Researcher: The target is the pyocin activator protein PrtN from Gammaproteobacteria: MMTVPFANSSIASLISVKFNHAPLISVVDIAVEYLGLTPSTAKRKARNNELPFPVFRLSDSQKAPWLVTFEHFVEYVERVASMSHNDWICMQC

The starting binder is an antibody Fv: VH: EVTLKESGPALVKPTQTLTLTCTFSGFSLATEKVIAGWIRQPPGKALEWLANIWYDDNKFYNPSLKNRLTISKDTSKNQVVLTMTNMDPVDTATYYCARENLQSFDVWGQGTMVTVSS VL: DIQMTQSPSSLSASVGDRVTITCLASEDIMAFLAWYQQKPGKAPKLLIYAASRLQSGVPSRFSGSGSGTDYTLTISSLQPEDFATYYCQQGVFFPFTFGGGTKVEIK

This is the structural model for those sequences.
Amino acid sequence: MMTVPFANSSIASLISVKFNHAPLISVVDIAVEYLGLTPSTAKRKARNNELPFPVFRLSDSQKAPWLVTFEHFVEYVERVASMSHNDWICMQC
Amino acid sequence: EVTLKESGPALVKPTQTLTLTCTFSGFSLATEKVIAGWIRQPPGKALEWLANIWYDDNKFYNPSLKNRLTISKDTSKNQVVLTMTNMDPVDTATYYCARENLQSFDVWGQGTMVTVSS
Amino acid sequence: DIQMTQSPSSLSASVGDRVTITCLASEDIMAFLAWYQQKPGKAPKLLIYAASRLQSGVPSRFSGSGSGTDYTLTISSLQPEDFATYYCQQGVFFPFTFGGGTKVEIK
């Protein structure tokens, strides 16, 4: 059941549009764009399970991209956004 | 109103396997998205993170101990379980279970002291 | 692994003093930093998360600041119940790592 459609659906919808409604998102793309990592560092952290969300590959190939599910990435973004929002509200005090 | 309580042996011999259980109260592992973890603290020393388990059974281990650690959960008993093989006297510590939220640990159990000695 | 270096390792202060404790990360931790208070024989208690956010139920004399690799916990007016050891922890990448601790003693 949809319980908080406007606020939650805005963030999740924007992320969905950003990634063309993909259920699986490239970890390297996320890490480079949002975590400030080089592609090689992103791959190493993914391989060593160091990223702050679950990651996986669909095959054993070294060329197979590291992936994160849309759900896990949205939860991560919402946690980070929650921290920034509260800081902004406090600044308006 | 969430509380966590560790249980397990206070004394373990070298090479034995340690099994620790963390029981949640005031929160359901079966129905809620919780991330649980284990942290230890040797006497007089700093805290060391051991493992996390996610609500969908994804697991993360400290790589320095990965071959020795297993984390699991039993949602029917509202418990998270840590198993650590090949115990050594350097593993003597207080072991805490904790709930992770926003990449920090906001609720802790009281801790259980485990001594590894002949 | 991200090393977390706390300083000082210990300090003594009087009730009412302003106390600062620093935590240096070996790489950018993007404000994913927590501060914990631990009293002897007790579990750690979360004080600050996300570098600057006060945990519910924690007195407002505690505050956190910093960015990048440099973070600070401040106690604006030290109270007798603040005698404890304080730990920082980074949560940006696994393994999560803790600082070595700062023991605060009241004169």
């Amino acid at each position: 059941m949809m319980t908080v459609p406007f606020a939650n659906s805005s963030i999740a919808s924007l992320i969905s549009v950003k990634f063309n409604h993909a259920p699986l998102i490239s970890v390297v793309d996320i890490a480079v764009e949002y975590l400030g990592l080089t592609p090689s560092t992103a791959k190493r952290k993914a391989r060593n399970n160091e990223l702050p969300f679950p990651v996986f590959r669909l095959s054993d190939s070294q060329k197979a991209p590291w992936l994160v599910t849309f759900e896990h990435f949205v939860e991560y973004v919402e946690r980070v956004a929650s921290m920034s929002h509260n800081d902004w509200i406090c600044m308006q005090c | 109103e969430v509380t966590l309580k560790e249980s397990g042996p206070a004394l373990v011999k070298p090479t034995q396997t340690l099994t620790l259980t963390c029981t949640f109260s005031g929160f359901s592992l079966a129905t809620e998205k919780v991330i649980a973890g284990w942290i230890r603290q040797p006497p007089g020393k700093a805290l060391e993170w051991l493992a996390n388990i996610w609500y969908d059974d994804n697991k993360f281990y400290n790589p320095s101990l990965k071959n020795r650690l297993t984390i699991s959960k039993d949602t029917s008993k509202n418990q998270v379980v840590l198993t650590m093989t090949n115990m050594d006297p350097v593993d003597t510590a207080t072991y805490y279970c904790a709930r992770e939220n926003l990449q920090s640990f906001d609720v802790w159990g009281q801790g259980t002291m485990v001594t590894v000695s002949s | 692994d991200i090393q977390m270096t706390q300083s000082p390792s210990s300090l003594s202060a009087s009730v009412g003093d302003r106390v600062t404790i620093t935590c240096l990360a070996s790489e950018d931790i993007m404000a994913f930093l927590a501060w914990y208070q631990q009293k002897p024989g007790k579990a750690p208690k979360l004080l600050i998360y996300a570098a600057s956010r006060l945990q519910s139920g924690v007195p407002s004399r505690f505050s956190g600041s910093g960015s990048g690799t440099d973070y600070t916990l401040t106690i604006s007016s030290l109270q007798p119940e603040d005698f404890a050891t304080y730990y920082c922890q980074q949560g940006v990448f696994f393994p999560f790592t803790f600082g070595g601790g700062t023991k605060v003693e009241i004169k």

How does it sit on the target?

Modeller: The structures and binding effects described here may be plausible, but all are computed rather than measured. Numbering runs sequentially along each chain.

VH W54, N58 and F60 gather around the target loop containing P54, while VL F93 lies against target L37, K45 and E50 through P52. Along the target's helical face, VH K33 forms salt bridges with E71 and E75, VH E100 pairs with R79, and VL F32 covers V80 and M83.

Researcher: Is VH W54A an improvement or a regression?

Modeller: A predicted regression. The tryptophan rests against target F53, P54 and H72, and with alanine the candidate has no reliable placement. A methyl group probably cannot replace that broad ring surface. The start remains the parent sequence, the one on which further swaps are made.

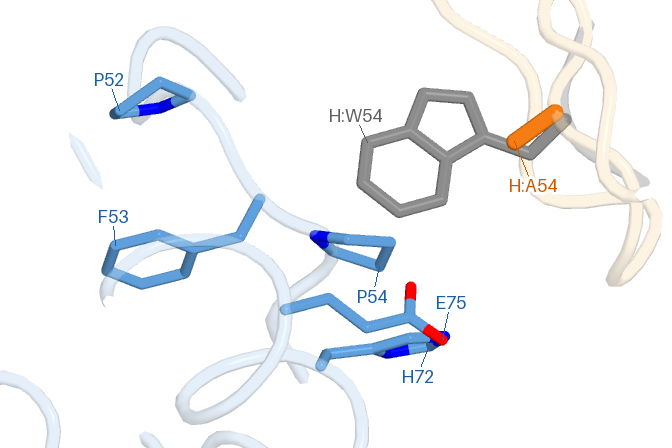
VH W54A is laid onto the parent's pose near target F53, P54 and H72, with the old side chain gray, the new one orange and target residues blue. Only one of the repeated predictions is pictured each time, with dashes for its possible hydrogen bonds; only those that persist from model to model count as bonds in the text.

Researcher: Does VH L102W with VL F93L hold the target more tightly?

Modeller: Seemingly not; its modelled grip loosens. In the parent sequence, VH L102 leans on target R79 and VL F93 fills the patch around target L51. The candidate's pose is uncertain, and either added bulk or the lost ring could be responsible.

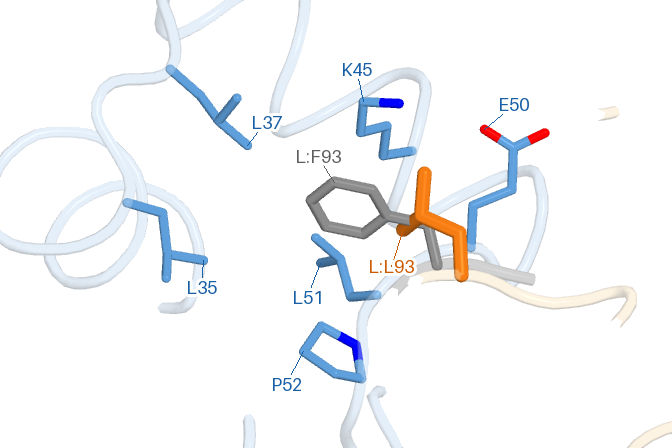
VL F93L is shown with target L37, K45, L51 and P52.

Researcher: After VH K33R and VL F94Y, does binding go down?

Modeller: No, it is predicted to go up, and this becomes the parent sequence. Arginine keeps the salt bridges to target E71 and E75. Tyrosine keeps the backbone hydrogen bond and packing with target E50, and trades contact with L51 for P52. VL D1 also comes near the like-charged target E50. These similar contacts don't clearly explain the gain, and neither swap can take the credit alone.

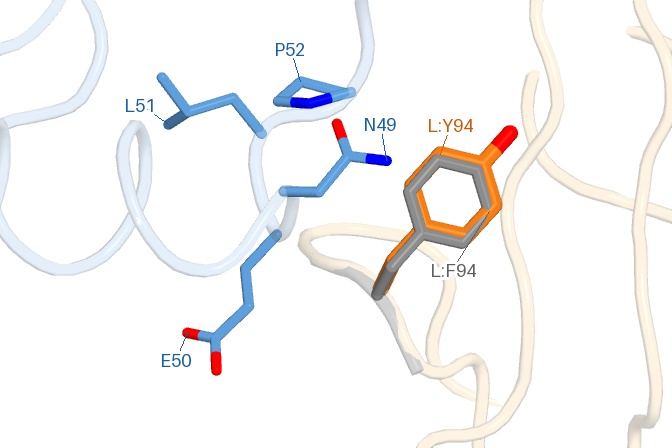
VL F94Y is shown with target E50, L51 and P52.

Researcher: Does VH Y55H leave binding intact?

Modeller: Yes, essentially untouched in the prediction. Tyrosine lies against target E75, whereas histidine hydrogen-bonds to it. Elsewhere, gains such as a salt bridge from VL E27 to target K45 accompany lost hydrogen bonds to target N49 and S82. Either polar ring seems adequate, and the parent sequence keeps tyrosine.

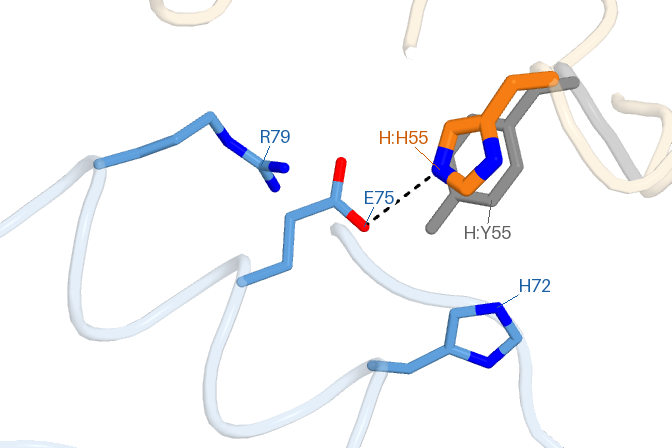
VH Y55H is shown with target H72, E75 and R79.

Researcher: Is VH Y55R with VH N58L a step forward or back?

Modeller: A large step back, as computed. The original residues touch target E75 and P54 respectively, but the candidate finds no dependable pose. Arginine might seem a natural partner for glutamate, though target R79 is nearby and could repel it. The leucine may equally be at fault.

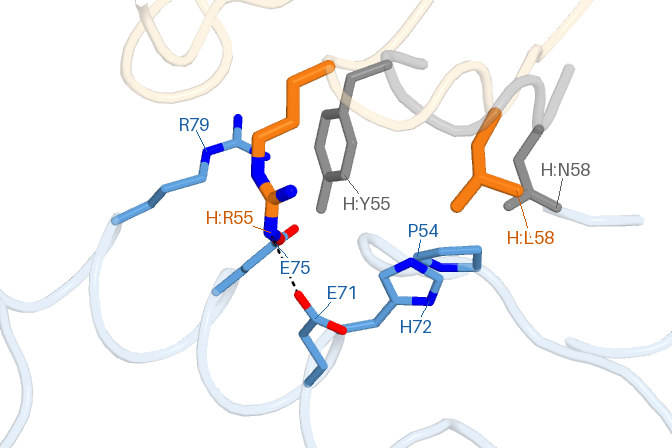
VH Y55R and N58L are shown with target P54, E75 and R79.

Researcher: Does VL F93N tighten the hold?

Modeller: Seemingly not; the predicted hold is far weaker. Phenylalanine nestles among target L37, K45, L51 and P52, and with asparagine the binder cannot be placed with confidence. This lone swap suggests that a small polar amide poorly suits that largely nonpolar patch.

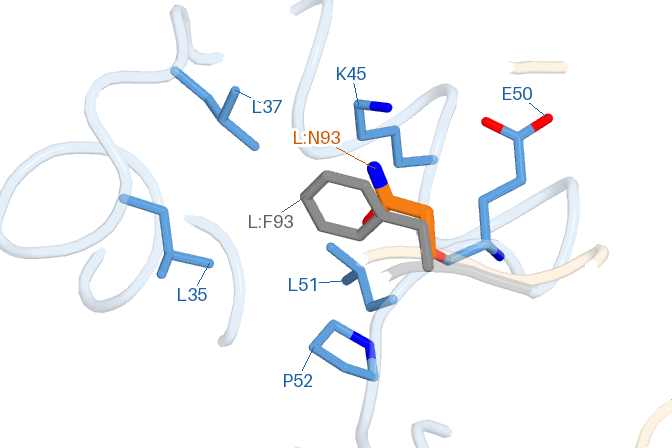
VL F93N is shown with target L37, K45, L51 and P52.

Researcher: Does binding fall after VH L102Q?

Modeller: No, it is expected to stay level. Glutamine lies along target R79 as leucine does and adds a hydrogen bond to its backbone. That bond may only repay the cost of taking an amide out of water. Leucine stays.

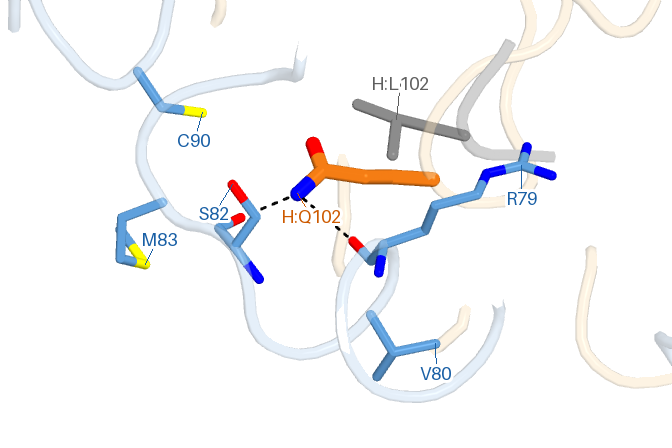
VH L102Q is shown with target R79, S82 and M83.

Researcher: Is binding preserved with VH I35E and VL F93Y?

Modeller: No, modelled binding is severely impaired. VH I35 only grazes target R79, while VL F93 occupies the patch around target L51, and the candidate has no trustworthy pose. Burying either a new charge or a new hydroxyl could be costly, but the effects cannot be separated.

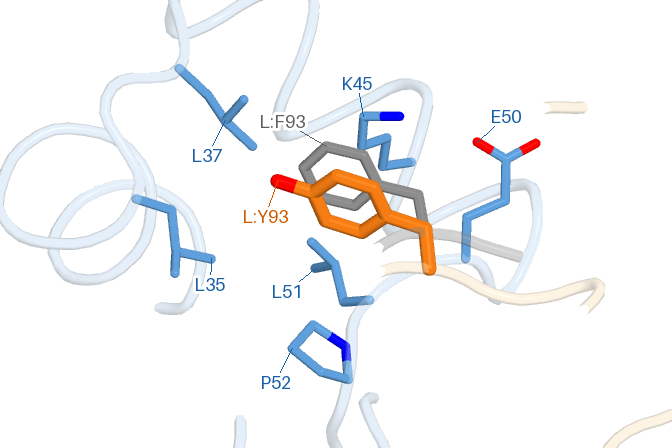
VL F93Y is shown with target L37, K45, L51 and P52.

Researcher: Is VL M30R better or worse than the parent sequence?

Modeller: Better by prediction, so it is carried forward. Methionine rests on target L35, whereas arginine hydrogen-bonds to that residue's backbone. A long hydrogen-bond donor plausibly suits an available carbonyl there. VH Q103 also gains a hydrogen bond to target R79, while VL R53 loses its packing against target M83.

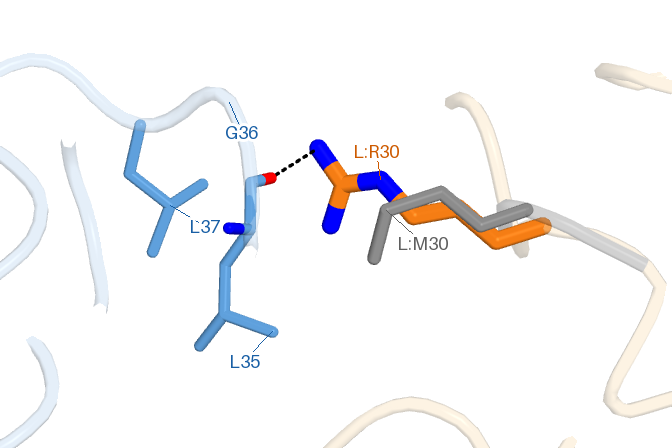
VL M30R is shown with target L35, G36 and L37.

Researcher: Does VH W54K give a firmer grip?

Modeller: Apparently not; the computed grip loosens greatly. Tryptophan spans target P52, F53 and P54 in the parent sequence, and lysine leaves the pose unresolved. Since alanine also fares poorly, the loop seems to favor a broad, flat partner.

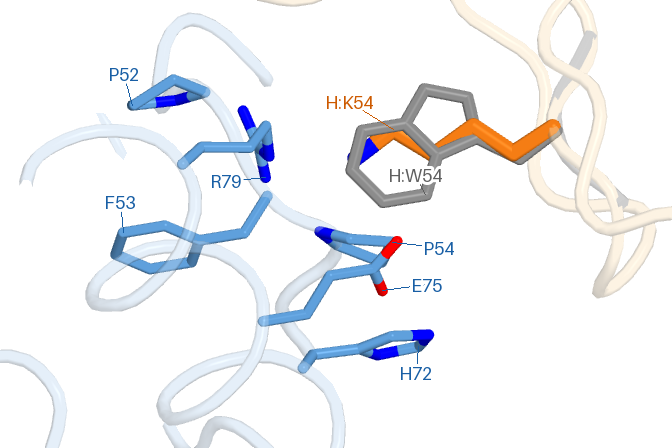
VH W54K is laid onto the parent's pose near target P52, F53 and P54.

Researcher: With VH Y55K and VL R53G, does binding drop?

Modeller: Yes, it is predicted to drop sharply. The tyrosine touches and hydrogen-bonds to target E75, and the arginine bonds to target N86 and the S82 backbone. Neither replacement keeps a consistent contact, so either loss could matter. Target R79 also exchanges its bond with VH Q103 for a salt bridge with VH E100, evidently without making up the difference.

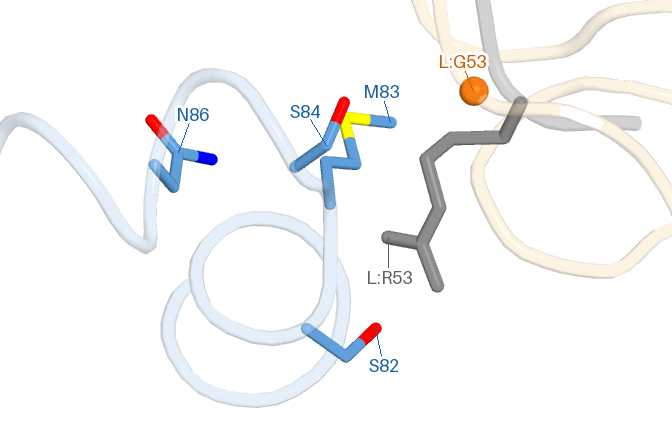
VL R53G is shown with target S82, M83 and N86.

Researcher: Does VH Q103F leave binding intact?

Modeller: Yes, and predicted binding improves, making this the parent sequence. Glutamine's hydrogen bond to target R79 gives way to a ring lying against Y76, R79, V80 and M83. Covering that mostly nonpolar helical surface probably outweighs the lost bond. VH E100 also regains its salt bridge with target R79.

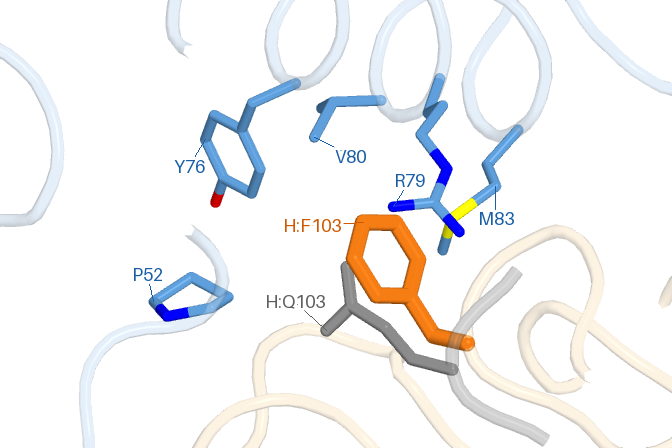
VH Q103F is shown with target Y76, R79, V80 and M83.

Researcher: Is VL Y49H an improvement or a regression?

Modeller: Neither; it is computed to perform on par. This framework position makes no lasting target contact with either side chain, which probably explains the tolerance. The swap is not kept.

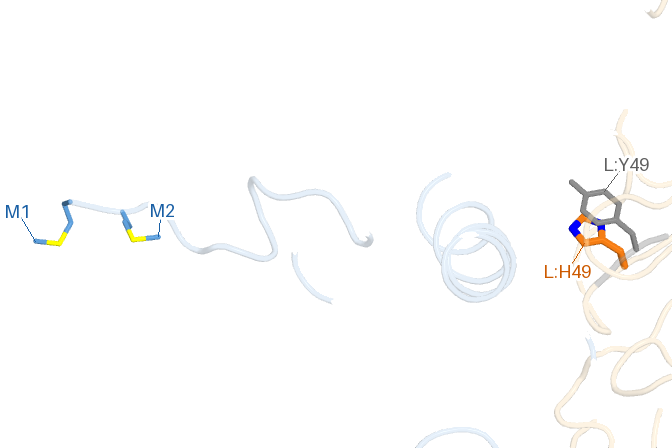
VL Y49H is shown with target M1 and M2.

Researcher: Does VH D56S with VL Y49A hold on more tightly?

Modeller: Seemingly not; the modelled hold weakens. Aspartate hydrogen-bonds to target H72, whereas serine only brushes H72 and P54. VL position 49 has no stable target contact before or after. The lost bond is a plausible cause, though removing a framework ring could also unsettle neighboring loops.

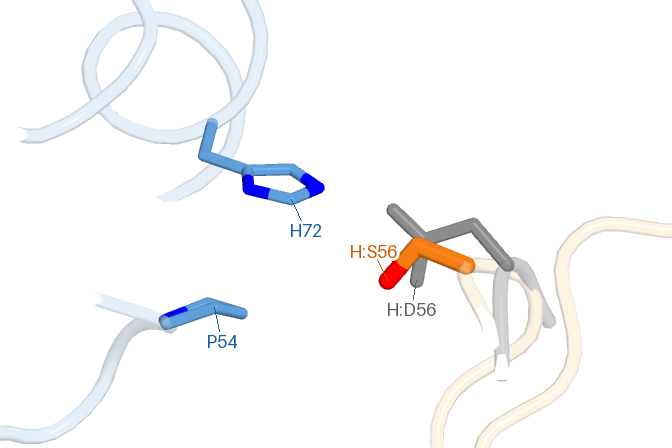
VH D56S is shown with target P54 and H72.

Researcher: After VL E27D and VL F93R, does binding go down?

Modeller: Yes, steeply in the prediction. VL E27 only skims target K45 in the parent sequence, while VL F93 sits against target L37, K45, L51 and P52. No convincing pose emerges for the candidate. A positive charge in that nonpolar patch beside a lysine would likely be unfavorable, although the shorter acid may contribute.

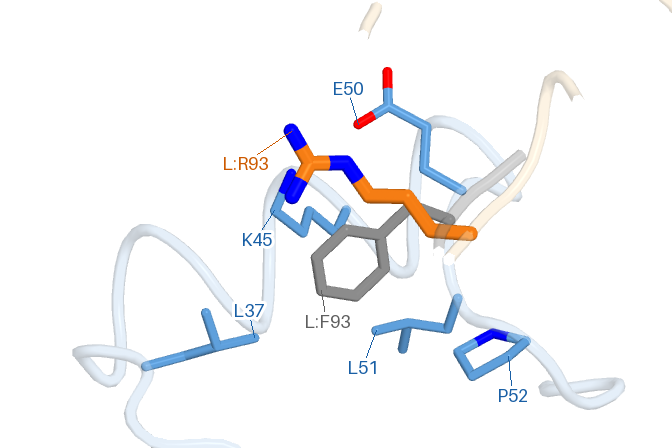
VL F93R is shown with target L37, K45, L51 and P52.

Researcher: Which candidate ranks best overall?

Modeller: The one carrying VH K33R and Q103F with VL M30R and F94Y. Its predicted binding is far better than the start's, and its interface is modelled with confidence: VH: EVTLKESGPALVKPTQTLTLTCTFSGFSLATERVIAGWIRQPPGKALEWLANIWYDDNKFYNPSLKNRLTISKDTSKNQVVLTMTNMDPVDTATYYCARENLFSFDVWGQGTMVTVSS VL: DIQMTQSPSSLSASVGDRVTITCLASEDIRAFLAWYQQKPGKAPKLLIYAASRLQSGVPSRFSGSGSGTDYTLTISSLQPEDFATYYCQQGVFYPFTFGGGTKVEIK

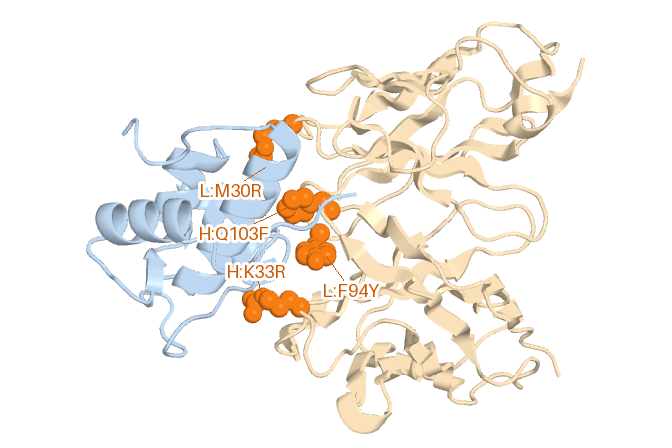
The whole final complex shows the target in pale blue, the binder in pale orange and side chains that differ from the start as orange spheres.

Researcher: What does this target want from a binder?

Modeller: The predictions favor aromatic side chains on its nonpolar patches: tryptophan at VH 54 against target F53 and P54, phenylalanine at VL 93 among target L37, K45, L51 and P52, and phenylalanine at VH 103 on the target helix from Y76 to M83. Single swaps support each.

Around these, the favored design has polar partners: VH R33 and Y55 for target E75, VH D56 for target H72, VH E100 for target R79, and VL R53 for the target M83 backbone. VH R33 and VL Y94 are supported only as a pair. Arginine is also favored at VL 30, though its bond to target L35 is not among the final contacts.

Histidine at VH 55 or VL 49 and glutamine at VH 102 appear tolerated, without benefit. The predictions argue against alanine or lysine at VH 54 and against replacing VL F93, since every candidate that does so fares worse. They also disfavor a long basic side chain at VH 55, though that evidence comes only from paired swaps.